Nanobody designs against an AlpA family phage regulatory protein

The target was an AlpA family phage regulatory protein from Comamonadaceae: MTKETTAPRALLRIEQVMERIQRGRSWIWAAVQRGEFPAPHRLSPRCTRWDSSAVERWIEQQLEKEST

The starting nanobody, numbered sequentially along its chain, was: EVQLVESGGGLVQAGGSLRLSCAASGRVGGISRTGWFRQAPGKERTFVARIYLSDGSTYYADSVKGRFTISRDNAKNTVYLQMNSLKPEDTAIYYCAAIISAYDYYRALYWGQGTQVTVSS

This is the structural model for those sequences.
Amino acid sequence: MTKETTAPRALLRIEQVMERIQRGRSWIWAAVQRGEFPAPHRLSPRCTRWDSSAVERWIEQQLEKEST
Amino acid sequence: EVQLVESGGGLVQAGGSLRLSCAASGRVGGISRTGWFRQAPGKERTFVARIYLSDGSTYYADSVKGRFTISRDNAKNTVYLQMNSLKPEDTAIYYCAAIISAYDYYRALYWGQGTQVTVSS
Repeated sequence: MTKETTAPRALLRIEQVMERIQRGRSWIWAAVQRGEFPAPHRLSPRCTRWDSSAVERWIEQQLEKEST
Repeated sequence: EVQLVESGGGLVQAGGSLRLSCAASGRVGGISRTGWFRQAPGKERTFVARIYLSDGSTYYADSVKGRFTISRDNAKNTVYLQMNSLKPEDTAIYYCAAIISAYDYYRALYWGQGTQVTVSS
């Protein structure tokens, strides 16, 4: 079973995450705080980004069987 | 670029039935999975059912097993949720969701705007 063997992936701004999952900025931050959405990396005080692979894995899990 | 439109919601007595429809439009060829979620007032959106479009396999939340059936028609642009033996706790806004899968692990998740289901006792 292939683990995280994918090459480096894009770093997404929050607007790109919103487009990928069709949820708003407030929902994303609330979900991160609840531990229900991948936390971003804070690259600097004004630069917050999400790994595209983490977002894509979260998307896959939304409609997967519960016996992951 | 994909639009999902739910329909079929309404008010129904406990023990009754409803069929929800989720019509997909736009660039639908990338849809790999479709499912239903529901959101009761003041609660999180929770999983109800899913269908894999490749092989038609289905899965249901424990709370709806044996009462709800997810299916798709031959055109494969529409997915249905047949809801039987409805209970007041099934009252919620029902959302259709679809995953777009494309090359290089690209994934996107689309939602419909929801349809209200109200089950009166």

All structures and binding changes here were computed, not measured.

Carrying G35Y/Y52E/Y105N, the modelled complex appeared far less stable than the starting one. Binder Y52 had hydrogen-bonded to target E64, while binder G35 and Y105 had grazed target L63 and E56. The variant had no reliable pose, though crowding at 35 and repulsion at 52 were plausible causes. The start remained the working design.

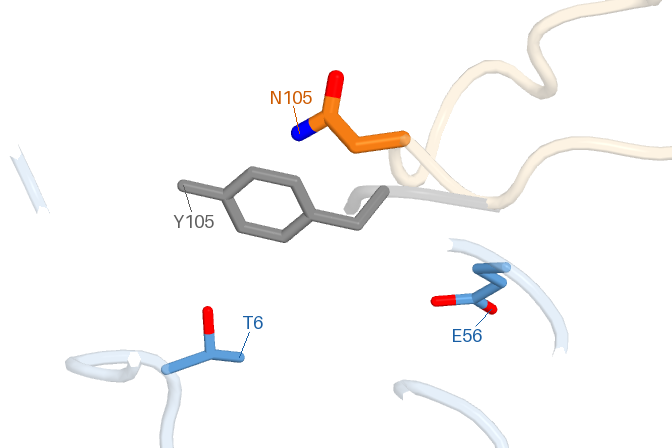
Y105N is overlaid on the earlier pose near target T6 and E56, with the old side chain gray, the new one orange and target residues blue. In every panel, a dashed line is a polar contact in that particular model; the text counts only contacts that most of the models share.

The binder with R50N/Y59A/I99V was predicted to bind less avidly than the working design. Binder R50 had packed against target L63 and hydrogen-bonded to its backbone, Y59 had rested on target K65 and E66, and I99 on target I59 and L63. Each swap shortened a contacting side chain, but the pose was uncertain and the cause unresolved.

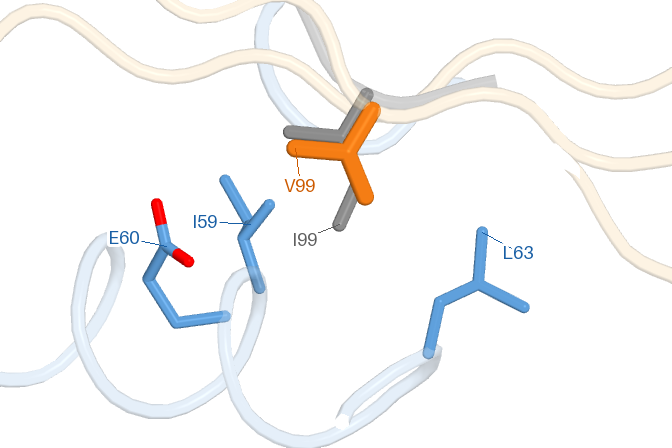
I99V is shown with target I59, E60 and L63.

With Y59T/I99K, affinity was expected to fall steeply. The swaps removed the ring lying against target K65 and E66 and put a charge where isoleucine had met target I59 and L63. No dependable pose emerged, but burying lysine against those hydrophobic residues would probably be costly.

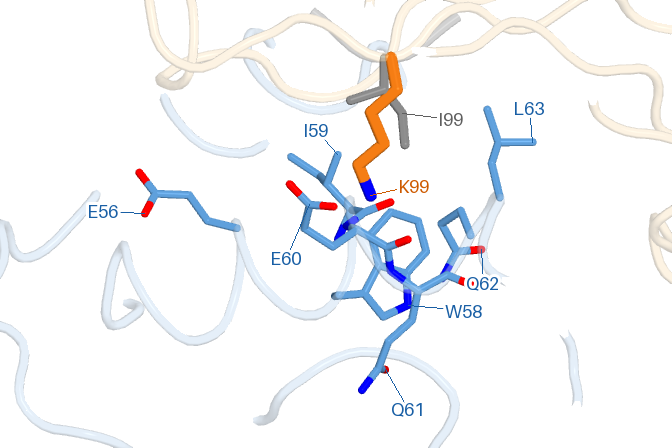
I99K is overlaid on the earlier pose near target I59, Q62 and L63.

The Y105G/A108K variant gained predicted affinity and became the working design. In CDR3, A108 had lain against target R20, whereas the longer, positive K108 packed against target E19 and formed a salt bridge with it. G105 made no lasting contact, but neighboring Y106 now reached target A7, E56 and the P8 backbone, while binder R107 left target I59. The salt bridge likely helped, though neither swap was tried alone.

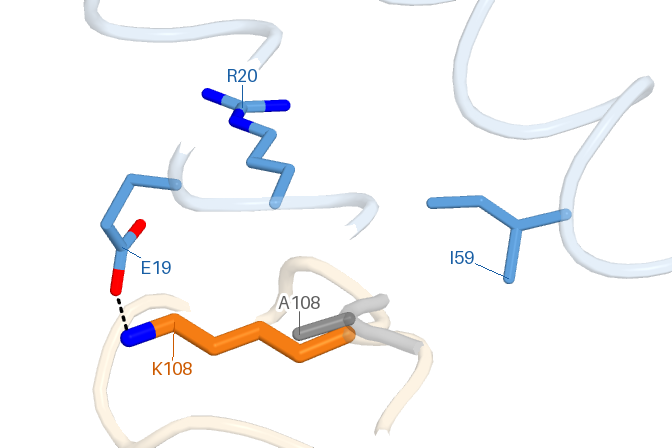
A108K is shown with target E19, R20 and I59.

For R33A/R107L, the model expected binding to fall sharply. Binder R33 had formed salt bridges with target E60 and E64 and leaned on L63, while binder R107 had paired with target E60 and packed against E56. The variant could not be placed reliably, perhaps because this acidic stretch had lost both arginines.

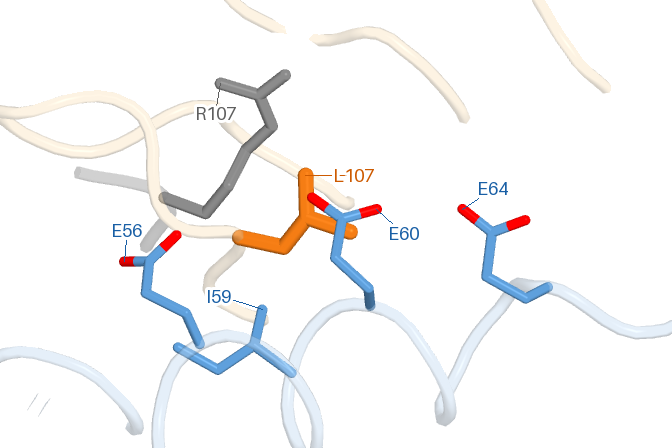
R107L is overlaid on the earlier pose near target E56, I59, E60 and E64.

Once Y52R/D104L/R107L was introduced, the nanobody became a tighter predicted binder, and all three swaps were kept. L107 gave up the salt bridge to target E60 but retained its packing on E56 and E60 and its backbone hydrogen bond to E56, and added hydrophobic contact with I59. R52 only brushed target E64, and L104 had no steady partner. Binder R33 lost its bridge to target E60, and Y106 let go of target A7 and P8. No swap could be credited alone, but tolerance of L107 here pointed to R33A in the preceding loss.

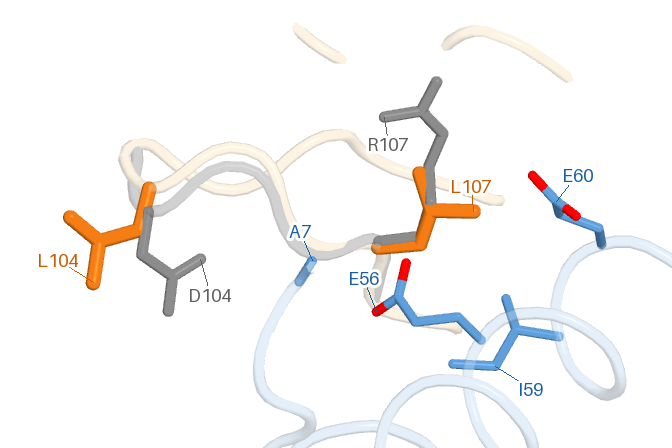
R107L and D104L are shown with target A7, E56, I59 and E60.

Carrying S101L, the modelled complex appeared more stable than the working design and replaced it. Serine had made no steady contact from this CDR3 position, whereas leucine reached target T5. Binder L107 also met target T5, R33 gained a salt bridge to target E4, and the G105 backbone bonded to that of target A7. The larger side chain may have helped settle the target's N-terminal loop against the binder.

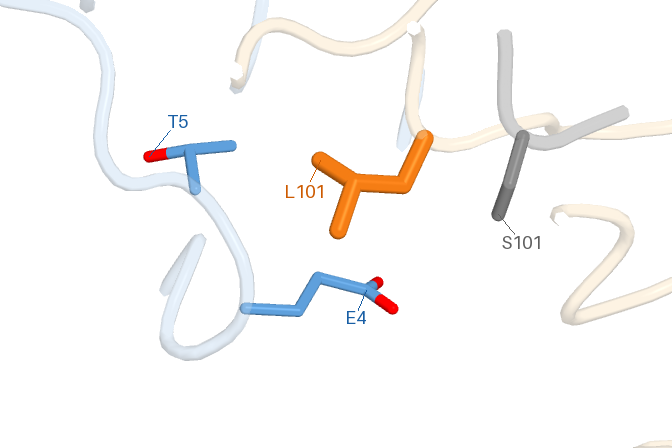
S101L is shown with target E4 and T5.

The binder with R52G/Y59Q/L101V was predicted to bind less avidly than the working design. G52 lacked the salt bridge that R52 had by then formed with target E64, Q59 kept target K65 but lost E66, and V101 fell short of target T5. Binder G105 also lost its backbone bonds to target T6 and A7, consistent with leucine at 101 supporting that loop.

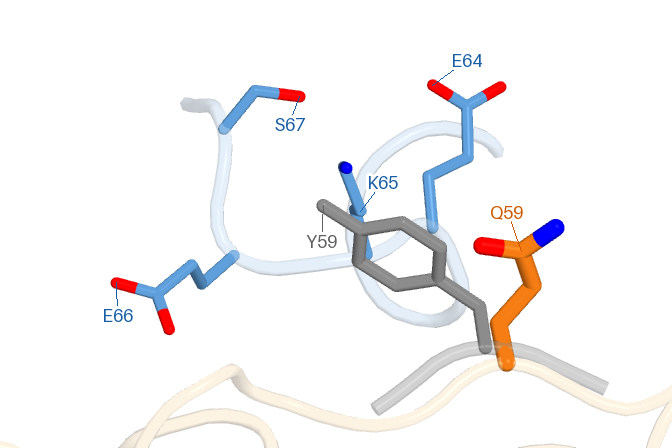
Y59Q is shown with target E64, K65, E66 and S67.

With G35L alone, affinity was expected to drop steeply. This CDR1 glycine had just touched target L63, and the leucine variant found no convincing pose. Together with the earlier design containing G35Y, this suggested too little room for a bulky side chain.

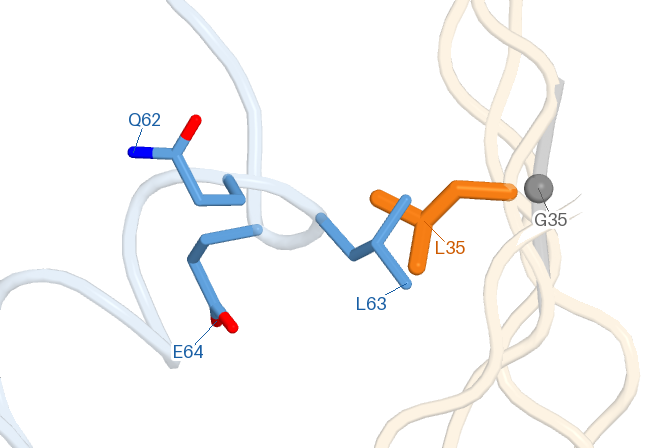
G35L is overlaid on the earlier pose near target Q62, L63 and E64.

The K108G variant lost a great deal of predicted affinity. It removed the packing and salt bridge with target E19, and the pose became uncertain. This supported a role for the lysine, although glycine may also have made CDR3 too flexible.

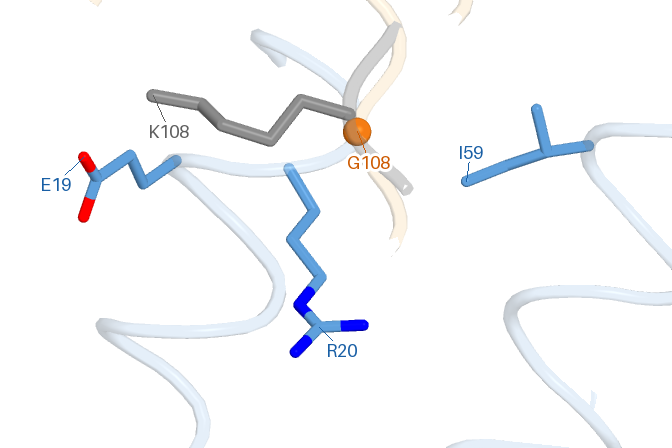
K108G is shown with target E19, R20 and I59.

For R50T, the model expected binding to fall sharply. The CDR2 arginine had both lain against target L63 and hydrogen-bonded to its backbone. The variant had no trustworthy pose, and threonine was probably too short to do the same job.

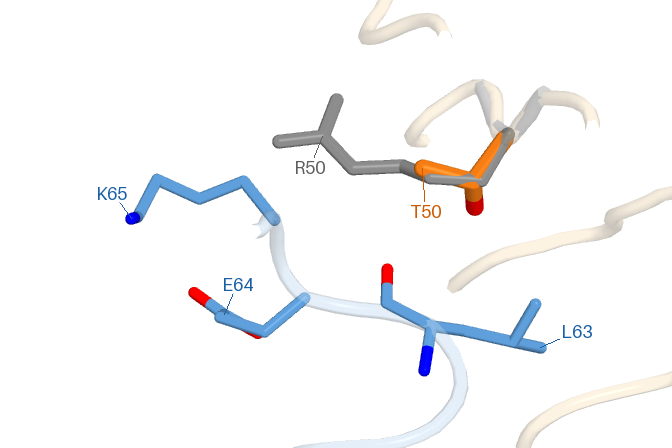
R50T is overlaid on the earlier pose near target L63, E64 and K65.

Once R50E/R52T was introduced, the nanobody became a far weaker predicted binder. The two arginines had held target L63 and E64, and no clear pose formed without them. Glutamate cannot donate arginine's hydrogen bond and might also have been repelled by target E64.

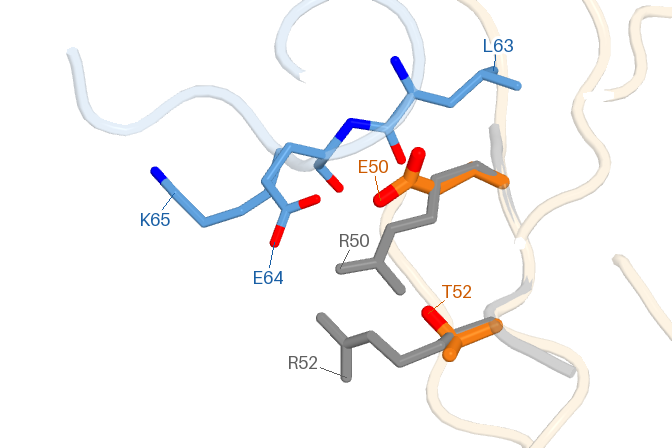
R50E and R52T are overlaid on the earlier pose near target L63, E64 and K65.

Carrying L101I/L107E, the modelled complex appeared far less stable than the working design. L107 had nestled among target T2, T5, E56, I59 and E60, whereas E107 kept only target E60, placing like charges together. I101 missed target T5, and binder R33, I99 and G105 lost contacts with target E4, E60 and T6, respectively. Repulsion was a likely cause, though isoleucine's different branching may have contributed.

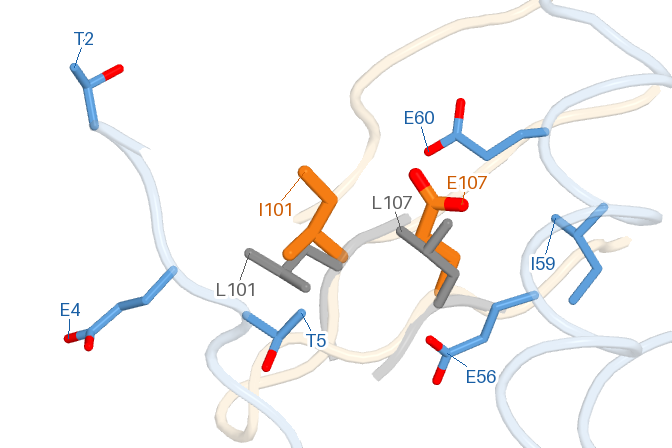
L107E and L101I are shown with target T2, E4, T5, E56, I59 and E60.

The binder with R50N/L107A/Y110D was predicted to bind far less avidly than the working design. It gave up the arginine that held target L63 and the broadly packed leucine at 107, while Y110 had only skimmed target Q22. The pose was unresolved, but the first two swaps seemed the likelier causes.

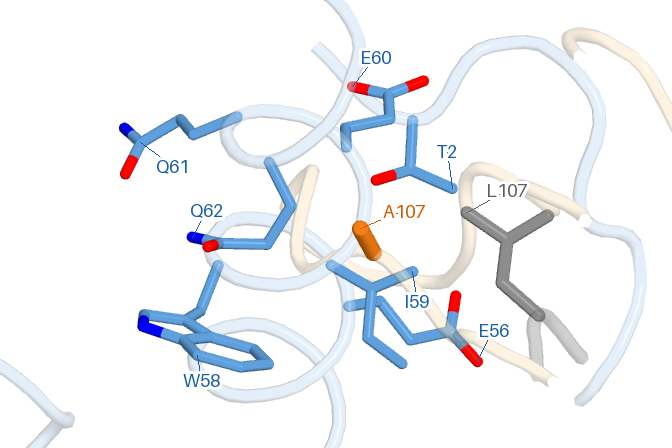
L107A is overlaid on the earlier pose near target T2, E56, I59 and E60.

With R50L/Y110W, affinity was expected to fall greatly. Leucine could offer target L63 a hydrophobic surface but no side-chain hydrogen bond, which fitted the other losses at binder position 50. Without a reliable pose, an effect of the larger W110 near target Q22 could not be excluded.

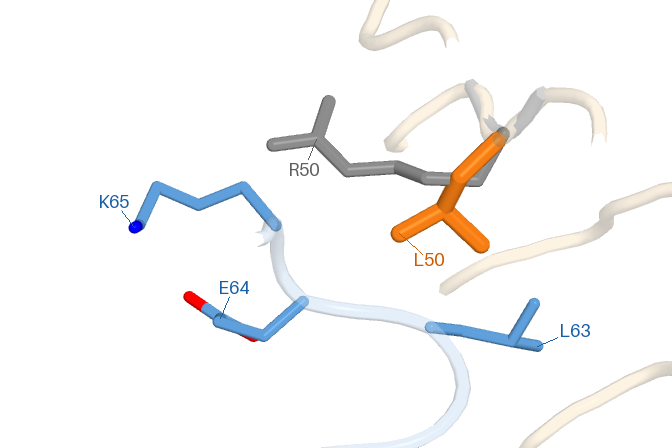
R50L is overlaid on the earlier pose near target L63, E64 and K65.

The R33I/Y106H variant lost much of its predicted affinity. R33 had formed salt bridges with target E4 and E64, and Y106 had rested on target R20. The new contacts could not be established. As with R33A, losing the charge was a plausible cause, but the swap was not isolated.

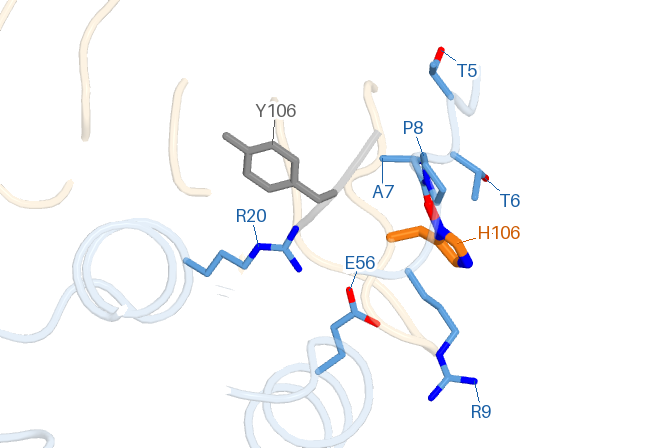
Y106H is shown with target A7, P8, R20 and E56.

For A98Y/G105D/Y106P, the model expected a large fall in binding. A98 had grazed target L63, G105 had paired with the backbone of target T6 and A7, and Y106 had covered target R20. No firm pose emerged, and added bulk, loss of glycine's flexibility or proline's rigidity could each have distorted CDR3.

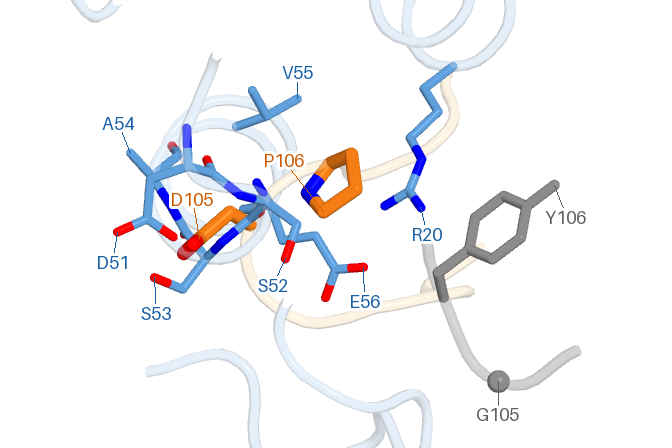
Y106P and G105D are overlaid on the earlier pose near target R20 and D51 through E56.

The best design carried Y52R/S101L/D104L/Y105G/R107L/A108K and was predicted to bind far better than the start, with moderate confidence in its interface. Its sequence was: EVQLVESGGGLVQAGGSLRLSCAASGRVGGISRTGWFRQAPGKERTFVARIRLSDGSTYYADSVKGRFTISRDNAKNTVYLQMNSLKPEDTAIYYCAAIILAYLGYLKLYWGQGTQVTVSS

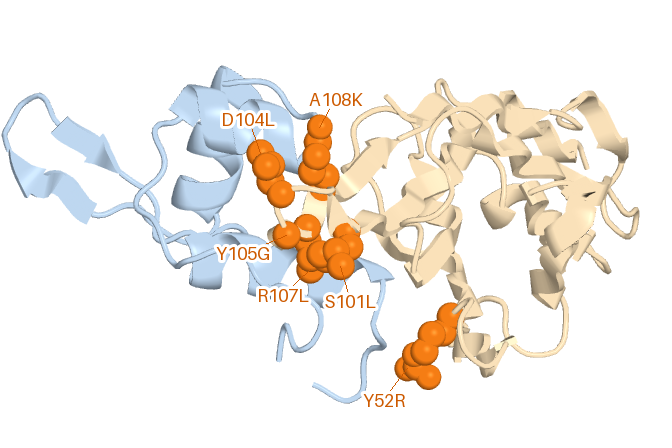
The final complex is shown with the target pale blue, the binder pale orange and side chains that differ from the start as orange spheres.

The predictions favored a binder that covered target I59 and L63 with hydrophobic side chains and met the surrounding glutamates with positive ones. Binder F37, I99, L107 and L109 supplied the packing, and R50 held the backbone of target L63. Binder R33 paired with target E4 and E64, R52 with target E64, and K108 with target E19. Leucine at 101 and glycine at 105 engaged the target's N-terminal loop, while the rings of Y59 and Y106 lay against target K65 and R20. Single swaps supported G35, R50, L101 and K108 most directly, and the other preferences rested on combined swaps or modelled contacts.

The predictions disfavored bulk at binder position 35, lysine at 99, glutamate at 107 and glycine at 108, along with every design that replaced R33 or R50.